Engineer: How does a binder grip a surface where greasy side chains lie among charged ones? That is the problem at this site on bacterial biotin carboxyl carrier protein, part of acetyl-CoA carboxylase.

The target is: MSAERADGLVAIEAAVTSVFYRRPSPGDPPFVEEGSQVNEDSVVCLLEIMKCFRSVPAAVKGKVVKIVAQNENYVKKGDVLMLIRPEK

The starting nanobody, numbered sequentially along its chain, is: QVQLVESGGALVQPGGSLRLSCAASGFTSGISVNSWYRQAPGKEREWVAAILSDGSYTSYEDSVKGRFTISRDDARNTVYLQMNSLKPEDTAVYYCARWDLPPGRSSDYWGQGTQVTVSS

Predicted structure:
């Protein structure tokens, strides 16, 4: 569960060292863009380990403020993938 | 050699205004969240305001909404806190903070603080 920071932002972090993907496949649009509205179960990215893909949900209702990780780049466990402003 | 330097703290009368500055040096131009915190005597440090490095997101603690404005000047690599309609309860040491979000591990950096005193 992501914790809300004192500044009101929720960081979605990589659960595992992996490759970050913004879209389901190269020909598809991204799951989300900056400004996108999300619900708790909205998929926001994929993380790949050894050709196994894991969907990452937003886990909060709110608006995507910033996508920090870069598509197709490695991310380490704990890296911030994106920032969400939760709806309150 | 990364550094955050606050300035602008002063003694002011209730209802007055101050602008605090936080000059940053030695940082890369990655994504970051710049914040102001404050700590009154005998109290825990509390968050006051935040701004995303591209200016697209700002947020404020409820007690300062409408009175304080956080802003950036990218040319001077400086974050400001404009404080209007100051009240005695705003008396505190104000700290700027920066949360860098580089590839790899994120980091929090803090300035040394600047004293704001609001009294008659």
């Amino acid at each position: 569960m992501s914790a809300e920071r004192a500044d009101g932002l929720v960081a979605i972090e990589a659960a595992v060292t992996s490759v970050f993907y913004r879209r389901p496949s190269p020909g598809d649009p991204p799951f989300v863009e900056e400004g996108s509205q999300v619900n708790e179960d909205s998929v926001v990215c994929l993380l790949e380990i050894m050709k196994c893909f894991r969907s990452v949900p937003a886990a909060v209702k709110g608006k995507v403020v910033k996508i920090v990780a870069q598509n197709e780049n490695y991310v380490k466990k704990g890296d911030v993938l994106m920032l969400i402003r939760p709806e309150k | 050699q990364v550094q955050l330097v606050e300035s602008g703290g002063a003694l002011v009368q209730p209802g007055g205004s101050l602008r605090l500055s936080c000059a940053a040096s030695g940082f890369t131009s990655g994504i970051s969240v710049n914040s102001w915190y404050r700590q009154a005597p005998g109290k825990e440090r509390e968050w006051v305001a935040a701004i995303l490095s591209d200016g697209s997101y700002t947020s404020y603690e409820d007690s300062v909404k409408g009175r304080f404005t956080i802003s950036r000047d990218d040319a001077r690599n400086t974050v400001y806190l404009q404080m209007n309609s100051l009240k005695p309860e705003d008396t505190a040491v104000y700290y700027c903070a920066r949360w860098d979000l580089p590839p790899g591990r994120s980091s929090d950096y803090w300035g040394q603080g600047t004293q704001v005193t609001v009294s008659s």

Analyst: It has to cover the nonpolar groups while leaving the charges with water or a partner. All structures and binding outcomes here are model predictions, not measurements.

Engineer: The starting design is our template, the best so far. What about I31V with L52Y? Both original residues rest against target K66, and I31 also meets V68.

Analyst: The pair is expected to hurt badly, and the mutant has no reliable docking position. Tyrosine may be too bulky beside the target's lysine, but the mutations cannot be judged separately.

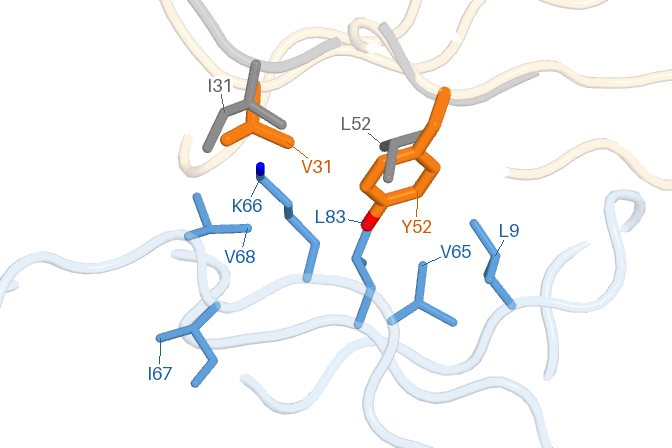
I31V and L52Y overlaid on the template's pose near target K66 and V68, with old side chains gray, new ones orange and target residues blue. Here and below, any dashes link polar atoms that lie close in one sampled model; the text counts only contacts that most of the models share.

Engineer: What of W99Y, P102G, G104Y and S107K in CDR3? W99 lies against target R5 and L83, G104 grazes D79, and the others make no lasting contact.

Analyst: These should hurt greatly. The placement becomes uncertain, perhaps because tyrosine covers less than tryptophan, or because losing proline loosens the loop.

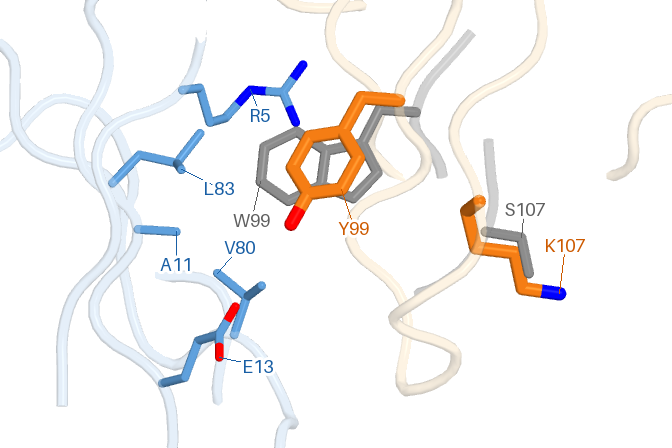
W99Y and S107K near target R5, E13 and L83.

Engineer: And Y57L with S59K in CDR2? Both original residues hydrogen-bond to the backbone of target D7, and Y57 also contacts L9, V65 and R85.

Analyst: Expect them to hurt severely. No dependable complex emerges, plausibly because both hydroxyls go, along with the aromatic ring.

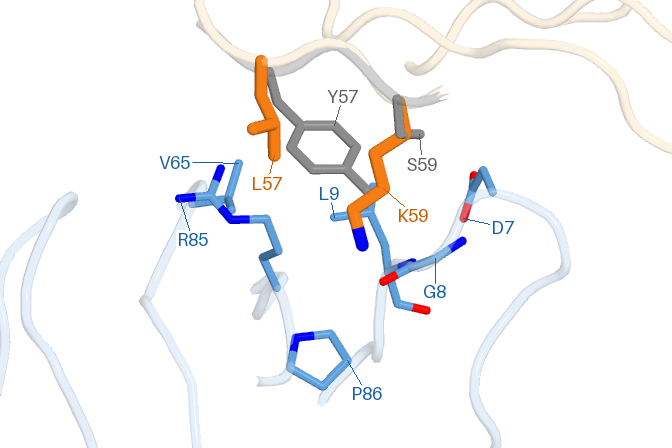
Y57L and S59K overlaid near target D7, L9 and R85.

Engineer: G55S in CDR2 and S106P in CDR3 replace residues without steady target contacts. What happens?

Analyst: They are expected to hurt a great deal, leaving the pose unresolved. Contacts don't explain it, though removing glycine and adding proline both restrict the backbone.

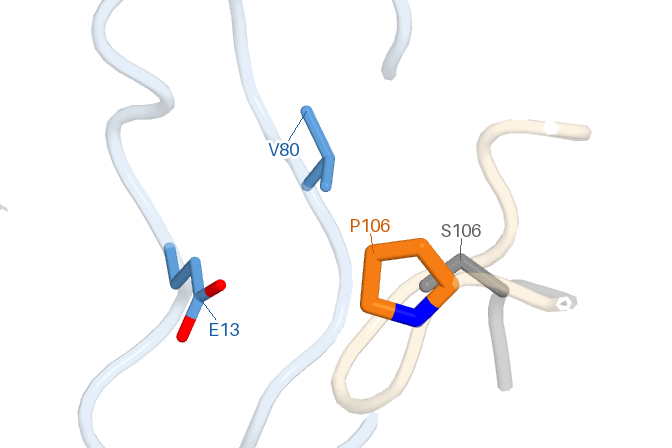
S106P overlaid near target E13 and V80.

Engineer: How about L52D and R105K? L52 leans on target K66, while R105 only brushes D79.

Analyst: The prediction is that they hurt sharply, with no settled pose. Aspartate might seem to suit lysine, but leucine probably uses the lysine's hydrocarbon stem, and binder D54 already pairs with its charge.

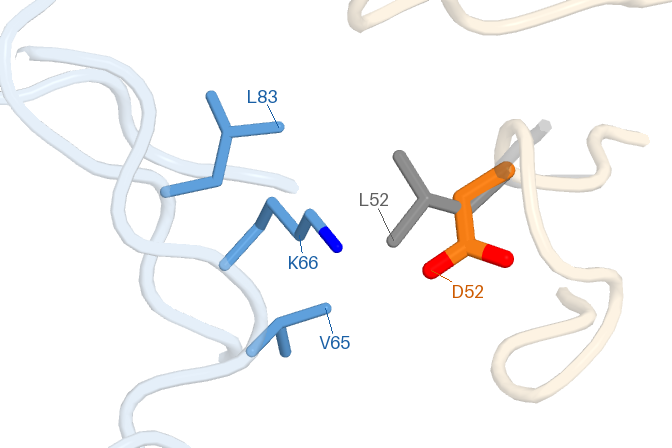
L52D overlaid near target V65, K66 and L83.

Engineer: Suppose Y57W accompanies R105S, changing the tyrosine bonded to target D7 and the arginine skimming D79?

Analyst: That is expected to hurt heavily, and the new contacts are uncertain. Tryptophan is aromatic but larger and lacks the hydroxyl, so it may fit poorly.

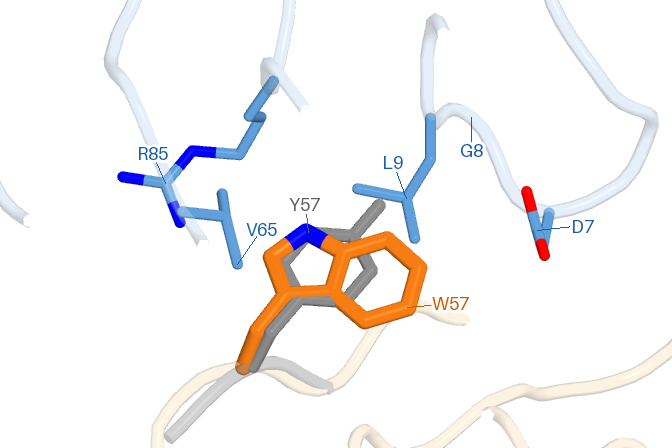
Y57W overlaid near target D7, V65 and R85.

Engineer: What about V33K in CDR1 with L52F? The valine touches target L9, and the leucine K66.

Analyst: They should hurt considerably, with no trustworthy placement. A charge beside the target's leucine could be costly, as could a rigid ring at binder position 52.

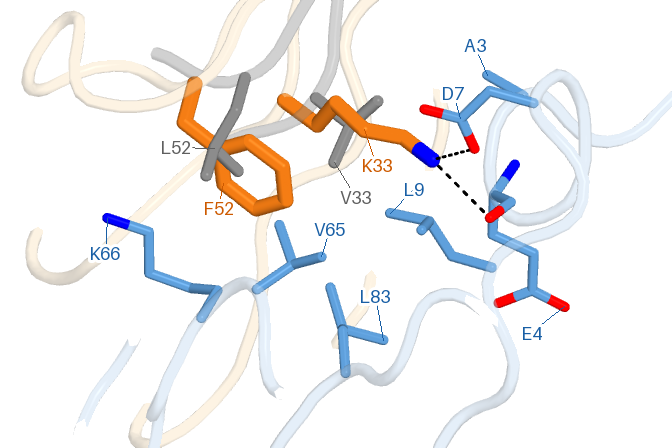
V33K and L52F near target L9 and K66.

Engineer: And L52E with Y57W, where the template meets target K66 and the patch around D7 and L9?

Analyst: This combination is expected to hurt badly, and no clear pose results. Every replacement for L52 has accompanied a loss, suggesting leucine fits, though none comes alone.

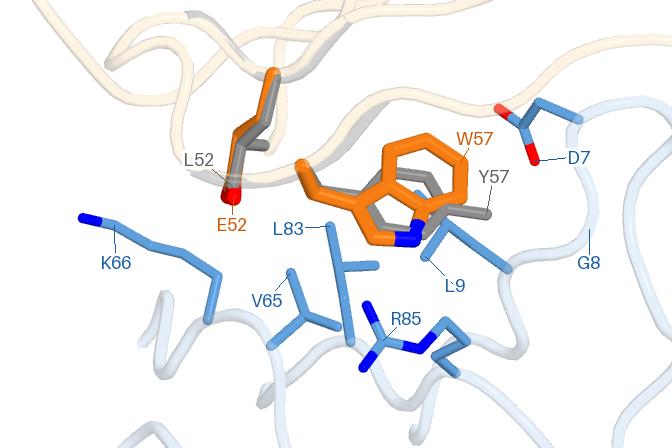
L52E and Y57W overlaid near target D7, L9 and K66.

Engineer: Take W99Y with G104R. The tryptophan covers target R5 and L83, and the glycine hardly reaches D79.

Analyst: Expect that to hurt greatly. Arginine could in principle pair with the aspartate, but no reliable pose supports this, and lost tryptophan packing may dominate.

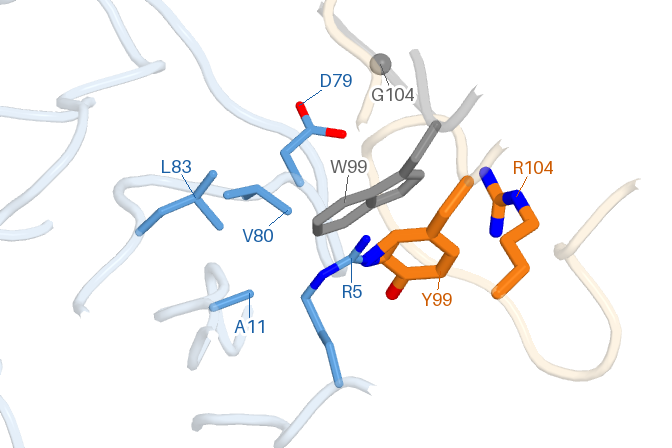
W99Y and G104R near target R5, D79 and L83.

Engineer: What do G30S and R105G do? G30 in CDR1 has no steady partner, and R105 brushes target D79.

Analyst: They are expected to help greatly, and this mutant becomes the template. The G105 backbone hydrogen-bonds to target D79, while S30 makes no lasting contact. Glycine may let the loop approach more closely, although its effect isn't isolated. The gain comes despite binder D54 now lying near the like charge of target E34.

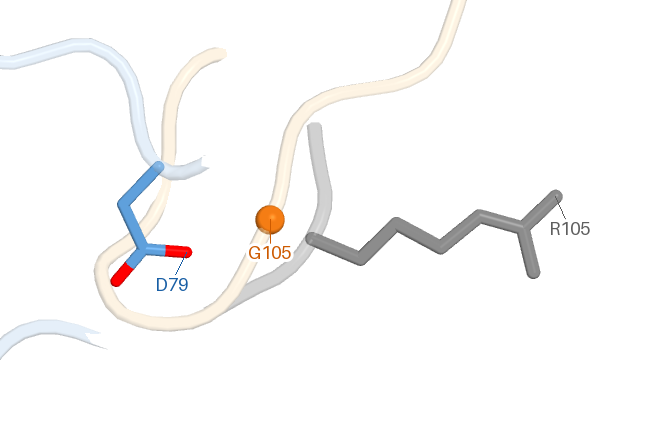
R105G beside target D79.

Engineer: On that template, what about W99Y and G104Y? W99 now touches target R5, A11 and L83, and G104 grazes D79.

Analyst: They should hurt severely, leaving no credible placement. W99Y keeps appearing in poor mutants, which suggests the larger ring matters, but position 104 changes each time too.

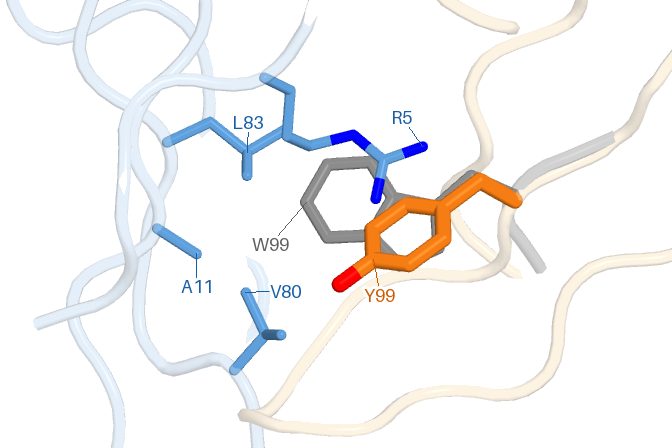
W99Y overlaid near target R5, A11 and L83.

Engineer: Consider V33P, S59T, L101Y and G105L. V33 meets target L9, L101 meets V80, and S59 and G105 hydrogen-bond to D7 and D79 respectively.

Analyst: Together they are expected to hurt badly, with the pose undetermined. Leucine may disfavor the turn that glycine allows, though any of these mutations could contribute.

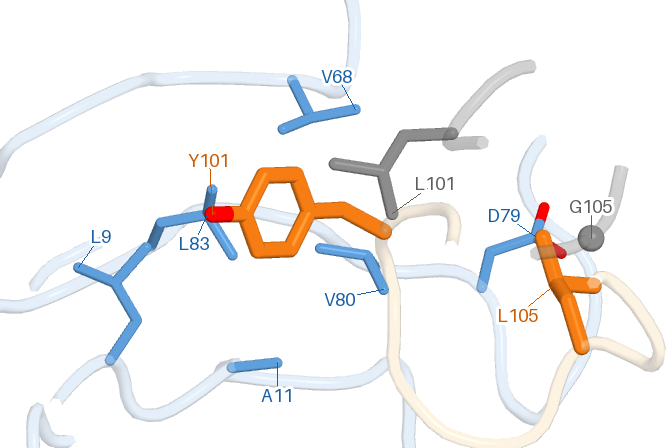
L101Y and G105L overlaid near target D79, V80 and L83.

Engineer: How about I31V with S32Y in CDR1? I31 rests on target K66 and V68, and S32 has no steady contact.

Analyst: This pair is expected to help, and both mutations enter the template. V31 keeps the same partners, Y32 gains none, and binder V33 loses its contact with target L9. The contacts don't explain the improvement, but valine is evidently tolerated here.

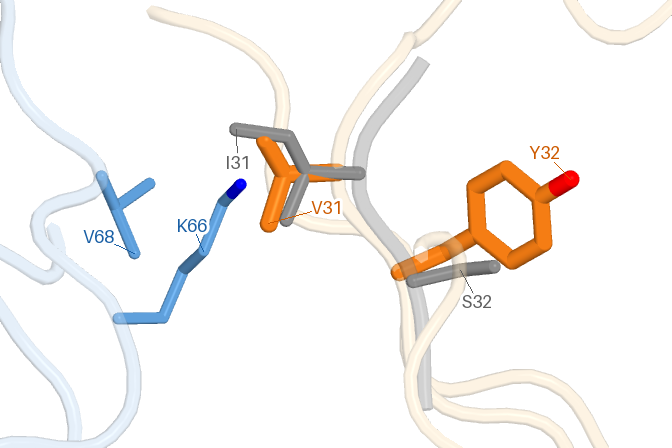
I31V and S32Y near target K66 and V68.

Engineer: What of G55S, T58I, G104H and S107K? Among the original residues, only G104 engages the target, now through a backbone hydrogen bond to D79.

Analyst: They should help, and all are carried forward. H104 nestles against target Y74, V75, K76 and D79, and hydrogen-bonds to D79. Binder L101 regains target L83, while binder V31 loses target V68. Histidine's compact polar ring plausibly suits this mixed surface, though the accompanying mutations may share the credit.

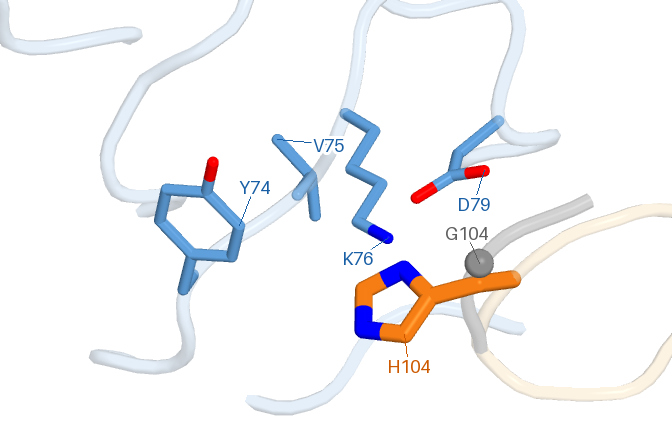
G104H with target Y74, V75, K76 and D79.

Engineer: And V31I with W99R? V31 touches target K66, and W99 lies across R5, A11 and L83.

Analyst: These are expected to hurt heavily, with no dependable pose. Earlier templates accommodate isoleucine, so suspicion falls on arginine, which replaces a broad ring with a positive charge near target R5.

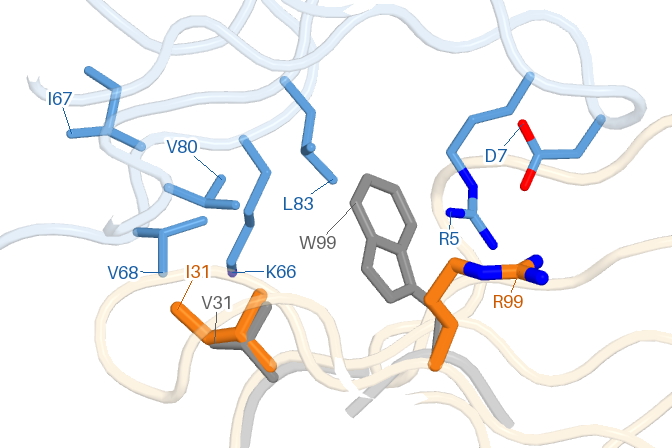
V31I and W99R overlaid near target R5, K66 and L83.

Engineer: What about L101M and H104Y? L101 sits on target V80 and L83, and H104 contacts Y74 through K76 and bonds to D79.

Analyst: Expect them to hurt greatly. M101 keeps the leucine's partners, but Y104 merely grazes target K76 and loses the hydrogen bond. That points to tyrosine fitting poorly where histidine sits, without clearing methionine.

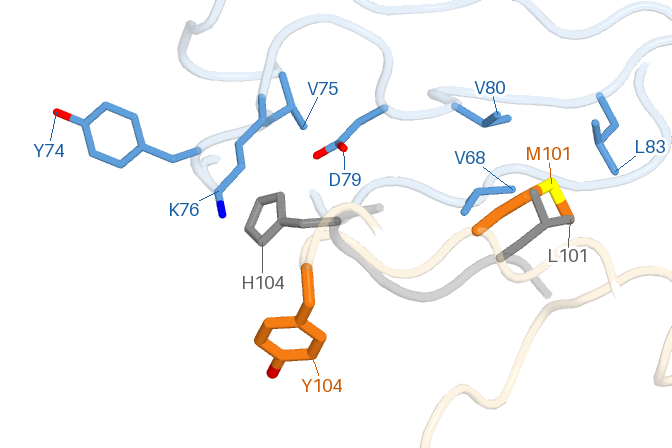
L101M and H104Y near target K76, D79, V80 and L83.

Engineer: Which design comes out best overall?

Analyst: The template carrying G30S, I31V, S32Y, G55S, T58I, G104H, R105G and S107K. It is predicted to be far better than the start, with a confidently modelled interface.

Its sequence is: QVQLVESGGALVQPGGSLRLSCAASGFTSSVYVNSWYRQAPGKEREWVAAILSDSSYISYEDSVKGRFTISRDDARNTVYLQMNSLKPEDTAVYYCARWDLPPHGSKDYWGQGTQVTVSS

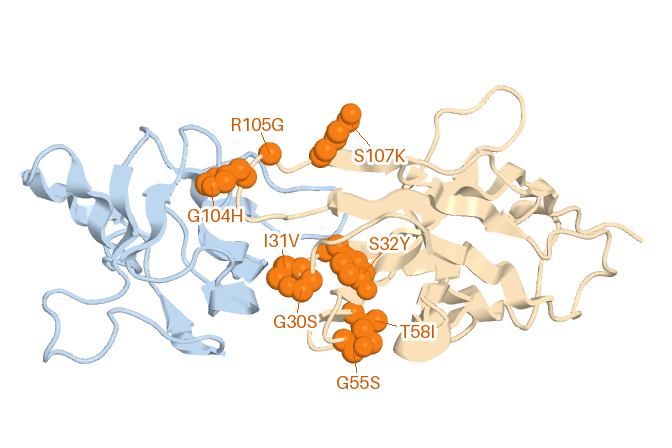
The whole final complex, with the target pale blue, the binder pale orange and side chains that differ from the start as orange spheres.

Engineer: So what does this target want from a binder?

Analyst: The predictions favor nonpolar packing bordered by hydrogen bonds and salt bridges. In CDR3, that means a broad aromatic W99 over target R5, A11 and L83, and an aliphatic L101 on V80 and L83. A compact polar H104 and a flexible G105 both bond to target D79, while binder D108 pairs with target R5.

Elsewhere, they favor aliphatic V31 and L52 against target K66, with binder D54 meeting its charge. The hydroxyl-bearing Y57 and S59 hold the backbone of target D7, and framework W47 covers target A6 and D7.

They disfavor mutants with charged or aromatic residues at binder position 52, replacements for Y57 or W99, or tyrosine at 104. Because these mutations always come with others, each warning is an inference.